User: The surface this minibinder is modelled against spans strands, loops and helices of a nuclear transport factor 2 family protein.

Target: MKKILTLLLLLTCSSFGYSQSAPSVQEEEAVKKLVIDTFQSLLSDYDSTKIDTYCTQDFILLEHGEVWNNDTIRYYITQALRNENRASRTNRFEFIKMEKSGDMIWVAYDNWATWTKDGEVVRKMHWLESVVAVKEEDTWKLKMMHSTRIANE

Starting binder: GVELVFESDDVAIYVYRDIRKSFDGRVFEYIIIIIIEYLDEEDEEDGKRRVRVRVIVYRLDLNTGELELVDEYESDNEDFGWVVFDEFKYGPDR

Co-folded model of the target and the binder:
């Protein structure tokens, strides 16, 4: 009686462990790729058809006192495409931390953007950013991004 | 559109204003100031006057009246101010 109750209590205590876990290697790679591809497709290639591929319908981006949603992003992509002589943008990422809780993965990273035109760098920016990715069906999408601009050199 | 607000033999100053709305209803006016200074020196490659270009970006919160210096750039490239302006006018401030 006491041994069975003690074993049962140990089993129930085990099931109350932390819900937080590390993502698998495959999940890490998928979410890192999601971040990289989102910036490449939306903010370098200006492909608005990819918004729903990478972002949830209720995606929001918080930066510098502004709140953006998917319609905001679509508007800016449309405006950027009107500039036929626009500089080419590339981004570089250094991932700082990634944690999984249930069906959500939180990621923190550094993001550097460089704009070039005719072989010359014409603009640089640097952010510390975090995102929440969620799994919809069998694919990861961004649900939220928060960005802090880092003062430049 | 972009307005020329000052011009001399050595300096041109342009201003651009753009109103942007945040999804949550906050309203900002972005003010871009492009200052082109033409130096006495000439560029050895093309013989044109060398330049110093500054681009200054302010944000005015139209709800509170607060003015913030958002960004500042400097370059010796003649086209720099217009490239930054075009990226600002047509693209996100990211």
């Amino acid at each position: 009686m006491k041994k069975i109750l003690t074993l049962l209590l140990l089993l129930t205590c085990s099931s109350f462990g932390y819900s937080q876990s590390a993502p698998s290697v495959q999940e890490e790679e998928a979410v890192k790729k999601l971040v990289i591809d989102t910036f490449q497709s939306l903010l370098s290639d200006y492909d608005s058809t990819k918004i729903d591929t990478y972002c949830t319908q209720d995606f929001i981006l918080l930066e510098h006192g502004e709140v953006w949603n998917n319609d905001t992003i679509r508007y800016y992509i449309t405006q950027a495409l009107r500039n036929e002589n626009r500089a080419s943008r590339t981004n570089r990422f250094e991932f700082i931390k990634m944690e999984k809780s249930g069906d959500m993965i939180w990621v923190a990273y550094d993001n550097w953007a460089t704009w070039t035109k005719d072989g010359e760098v014409v603009r640089k920016m640097h952010w510390l950013e975090s995102v929440v990715a969620v799994k919809e069906e069998d694919t990861w999408k961004l649900k939220m991004m928060h960005s802090t601009r880092i003062a430049n050199e | 559109g972009v307005e020329l607000v000052f011009e001399s033999d050595d300096v041109a100053i342009y201003v651009y204003r753009d109103i942007r709305k945040s999804f949550d209803g906050r309203v900002f006016e972005y003010i871009i100031i492009i200052i082109i200074e033409y130096l006495d020196e000439e560029d050895e490659e093309d013989g044109k006057r060398r330049v110093r270009v500054r681009v200054i970006v302010y944000r005015l919160d139209l709800n509170t009246g607060e003015l913030e210096l958002v960004d500042e750039y400097e370059s010796d490239n003649e086209d720099f101010g217009w490239v930054v302006f075009d990226e600002f006018k047509y693209g996100p401030d990211r």

How is each mutant judged?

Advisor: Each is compared with the running best, initially the starting binder. All structures and binding outcomes are computational estimates, not measurements.

User: What does E87->D do in the binder's helix?

Advisor: The starting binder has no reliable placement on the target, so its contacts are unknown. This replacement, which shortens the acidic side chain, is predicted to impair binding.

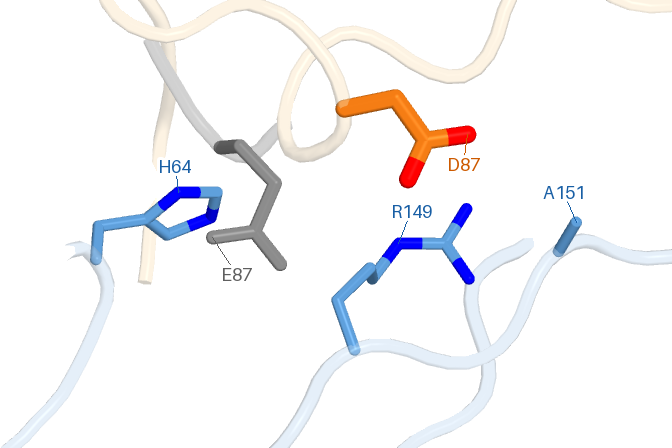
E87->D near target H64, R149 and A151, with the old side chain gray, the new one orange and target residues blue. Only one of the repeated predictions is pictured each time, with dashes for its possible hydrogen bonds; the text follows the consensus of the predictions, so the two can differ.

User: And F23->A, in a loop?

Advisor: F23 has no known partner either. Removing its ring is computed to be unfavorable, with no contacts to explain why.

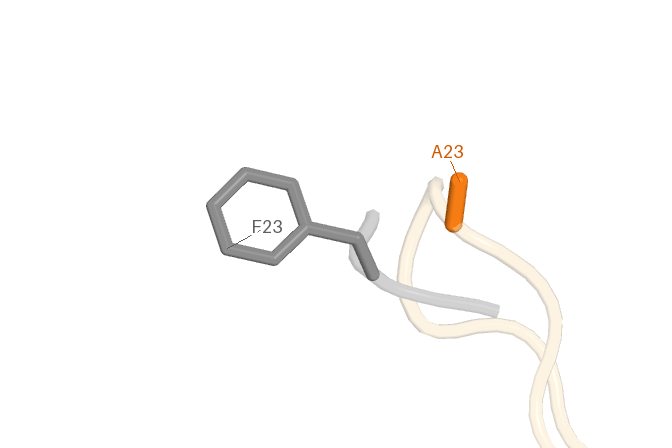
F23->A, with no target residue close enough to draw.

User: What about Y90->S in the helix?

Advisor: What the tyrosine touches is unclear. The serine mutant is a poorer predicted binder, and its placement stays uncertain.

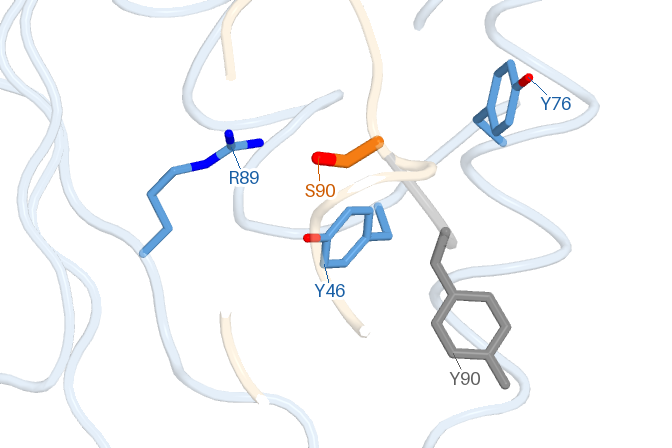
Y90->S with target Y46, Y76 and R89.

User: Does reversing a charge with E87->K matter?

Advisor: E87's partners remain undefined. Lysine is predicted to impair binding, so neither a shorter acid nor a positive charge helps.

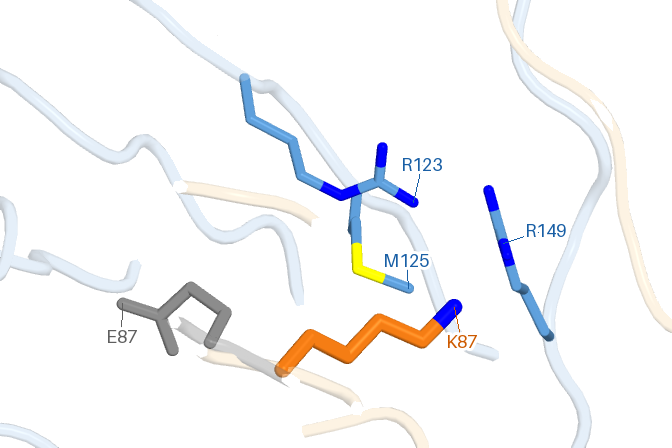
E87->K with target R123, M125 and R149.

User: How does N77->Y fare?

Advisor: This loop asparagine has no established contacts. The bulky aromatic replacement is computed to be unfavorable, for no visible reason.

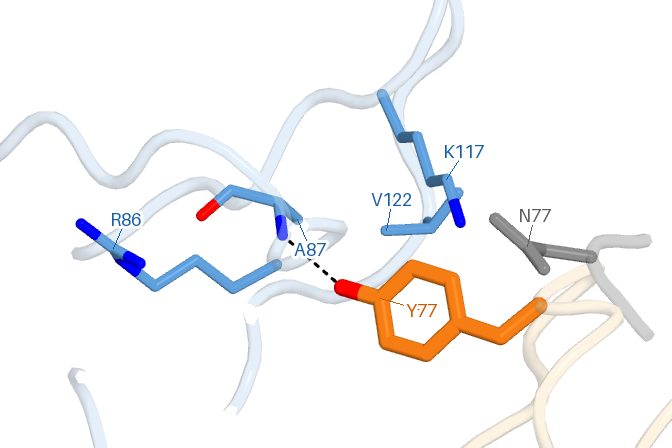
N77->Y with target R86, A87, K117 and V122.

User: And S22->L, in the second strand?

Advisor: The serine's partners are likewise unknown. Leucine gives a poorer predicted binder, still without a dependable placement, and the start remains the running best.

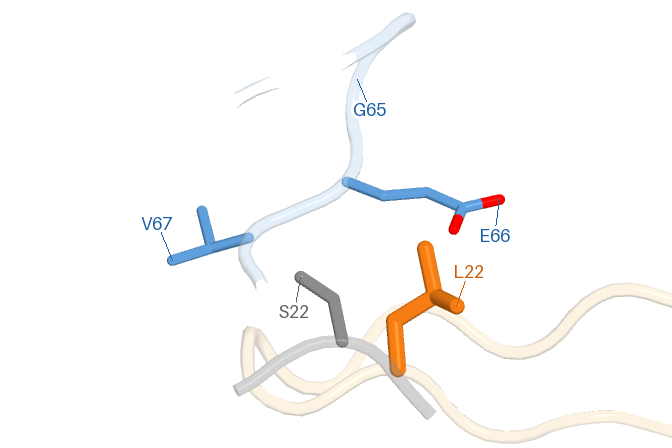
S22->L with target G65, E66 and V67.

User: What happens with D86->Q/F88->L?

Advisor: Neither helix residue has assignable contacts beforehand. This mutant is a far better predicted binder and becomes the running best. Q86 hydrogen-bonds to target N85, and L88 rests against target R123. Removing a charge or fitting a smaller hydrophobic side chain may help the helix settle, but neither replacement can be credited alone.

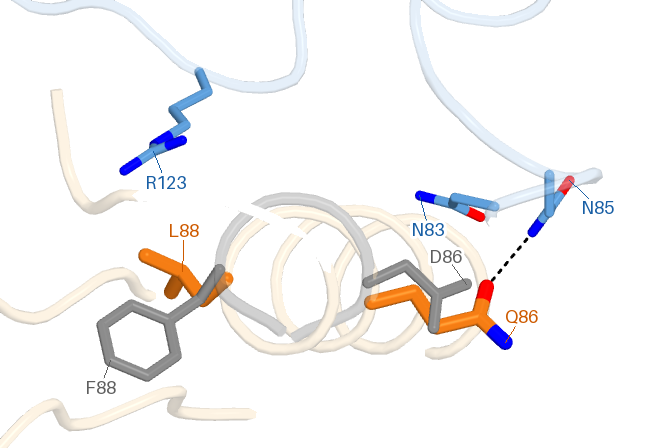
D86->Q/F88->L with target N83, N85 and R123.

User: On that background, what about S22->T/L88->F?

Advisor: Binder S22 hydrogen-bonds to the backbone of target V67, while L88 meets target R123. The pair is predicted to impair binding greatly, and the placement becomes unreliable again. Threonine's extra methyl might crowd the target backbone, or the restored ring might fit the helix's surroundings poorly.

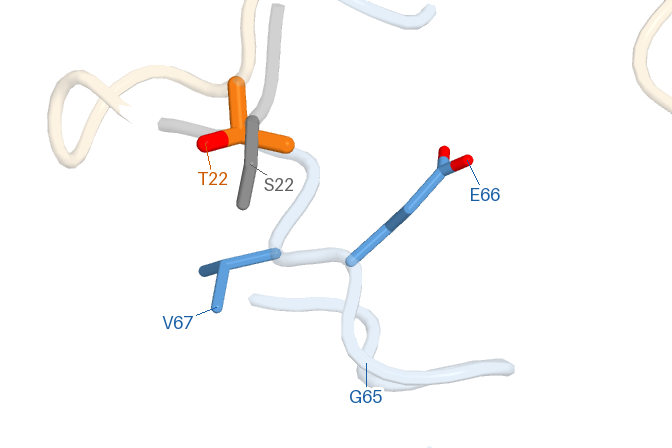
S22->T with target G65, E66 and V67.

User: And F23->L/F28->L?

Advisor: Binder F23 shares a backbone hydrogen bond with target V67 and lies against V67 and N69. F28, in the third strand, contacts target E66. The mutant is computed to be strongly unfavorable and cannot be placed with confidence. Flat rings may offer packing that leucines cannot, though their separate contributions are unresolved.

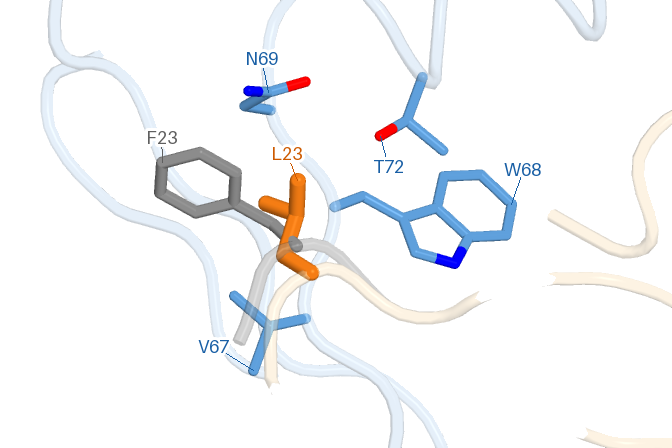
F23->L with target V67, W68, N69 and T72.

User: What does Y73->D/E87->D do?

Advisor: Y73, in the binder's fifth strand, touches target V122 and hydrogen-bonds to its backbone. E87 touches target R86 and bonds to the backbone of A87. This is a far poorer predicted binder. It shifts on the target, with D73 hydrogen-bonding to N152 and D87 forming a salt bridge with R123. Other contacts appear, but binder F80, V83 and L88 lose their packing against target E120, K117 and R123. The new polar pairings probably cannot make up for that loss.

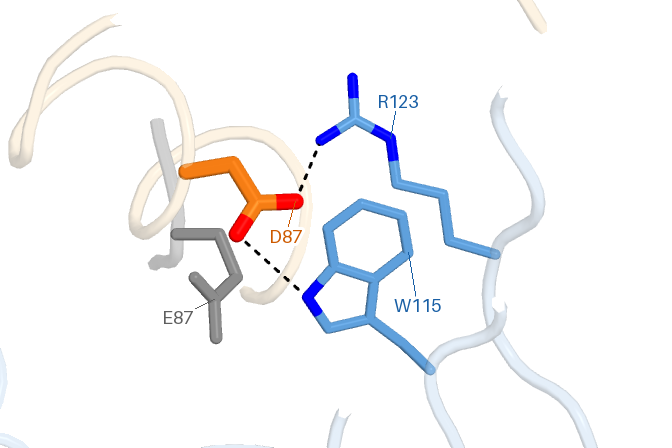
E87->D with target W115 and R123.

User: How does F23->A behave in the running best?

Advisor: Here F23 sits against target V67 and N69, and alanine is again predicted to impair binding. A23 keeps the backbone bond and touches target V67, W68 and N69, while binder R94 loses its links to target E129 and S147. The ring may bury more surface than a methyl can, although those distant changes could also matter.

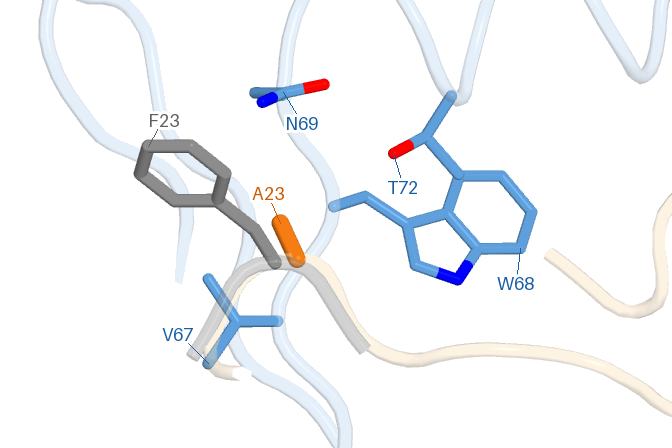
F23->A with target V67, W68, N69 and T72.

User: What about R20->M in the second strand?

Advisor: R20 only grazes target Y76. Methionine is computed to be highly unfavorable, leaving no trustworthy placement. So light a contact does not explain the result; the arginine's charge might matter to the binder's own fold.

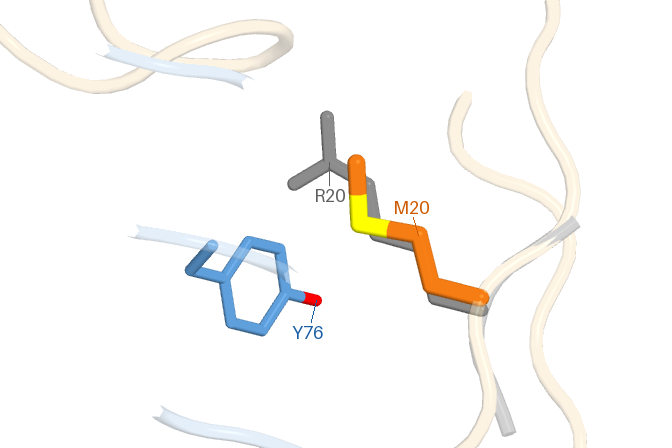
R20->M with target Y76.

User: And Y90->V?

Advisor: Binder Y90 lies against target Q79, R82 and N83 and shares a backbone hydrogen bond with A80. Valine makes a poorer predicted binder. It touches target Y76, Q79 and A80, and the binder's tail gains hydrogen bonds, but binder Y73 loses target V122 and P92 loses target W68. Since serine also fares worse, the site may need tyrosine's reach.

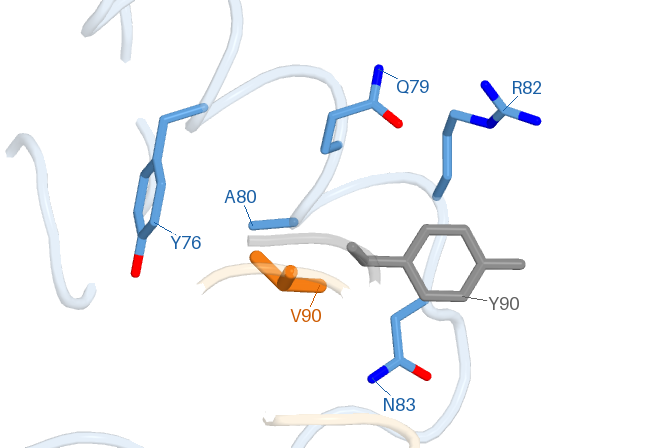
Y90->V with target Y76, Q79, A80, R82 and N83.

User: What does F80->N do in the helix?

Advisor: F80 presses against target E120 and V122. The replacement is predicted to improve binding and is carried into the running best. N80 keeps the V122 contact and hydrogen-bonds to E120, so an amide probably suits this acidic neighbor better than a nonpolar ring. Elsewhere, the binder's fifth strand gains contacts with target H64 and R123, while some packing disappears, including binder L88's on R123.

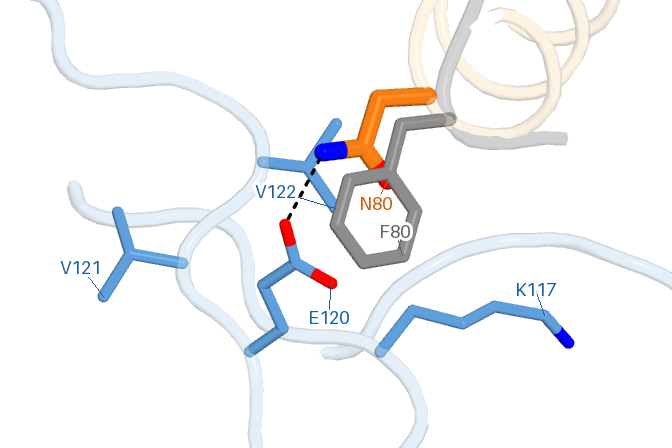
F80->N with target K117, E120, V121 and V122.

User: And R59->N/R94->N?

Advisor: R59, in the binder's fourth strand, forms a salt bridge with target E66 and bonds to the backbone of H64. The terminal R94 pairs with target E63, lies against L61 and W68, and bonds through its backbone to R89. The mutant is a far poorer predicted binder with no dependable placement. Short, neutral asparagines cannot form those salt bridges, a likely cause, though either replacement could dominate.

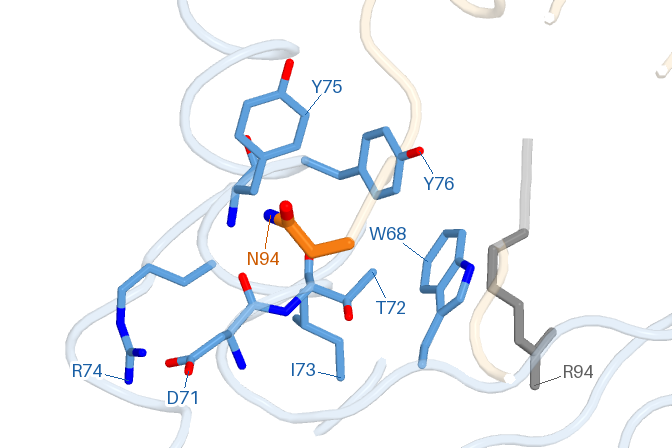
R94->N with target W68 and D71 through Y76.

User: Which design is best overall?

Advisor: The one carrying F80->N/D86->Q/F88->L, a far better predicted binder than the start, with a confidently modelled interface.

Its sequence: GVELVFESDDVAIYVYRDIRKSFDGRVFEYIIIIIIEYLDEEDEEDGKRRVRVRVIVYRLDLNTGELELVDEYESDNEDNGWVVFQELKYGPDR

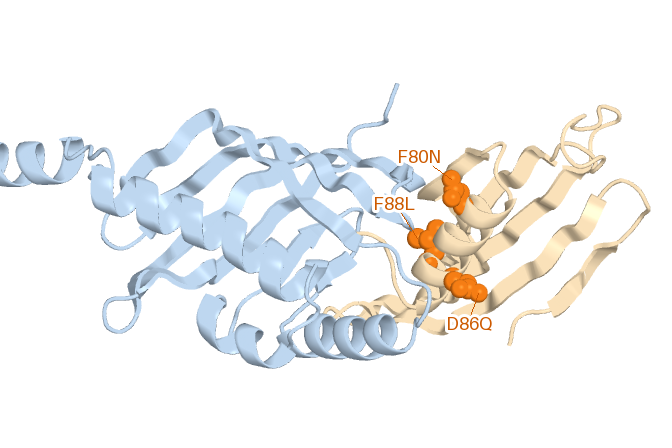
The whole final complex, target pale blue and binder pale orange, with side chains that differ from the start as orange spheres.

User: What does this target want from a binder?

Advisor: The predictions favor complementary charges: binder R59 and R94 opposite target E66 and E63, and binder D71 and D93 opposite target R123. They also favor aromatic packing, with binder F23 on target V67 and N69, F28 on E66, Y73 on R123, and Y90 on Q79, R82 and N83. Small hydrogen-bonding side chains suit binder positions 22 and 80, with serine reaching the backbone of target V67 and asparagine meeting target E120.

Binder Q86 and L88 are favored as a pair, and R20 is worth keeping, although the final contacts do not explain why. The predictions argue against shrinking F23 or Y90, shortening E87 or reversing its charge, and removing R59 and R94 together.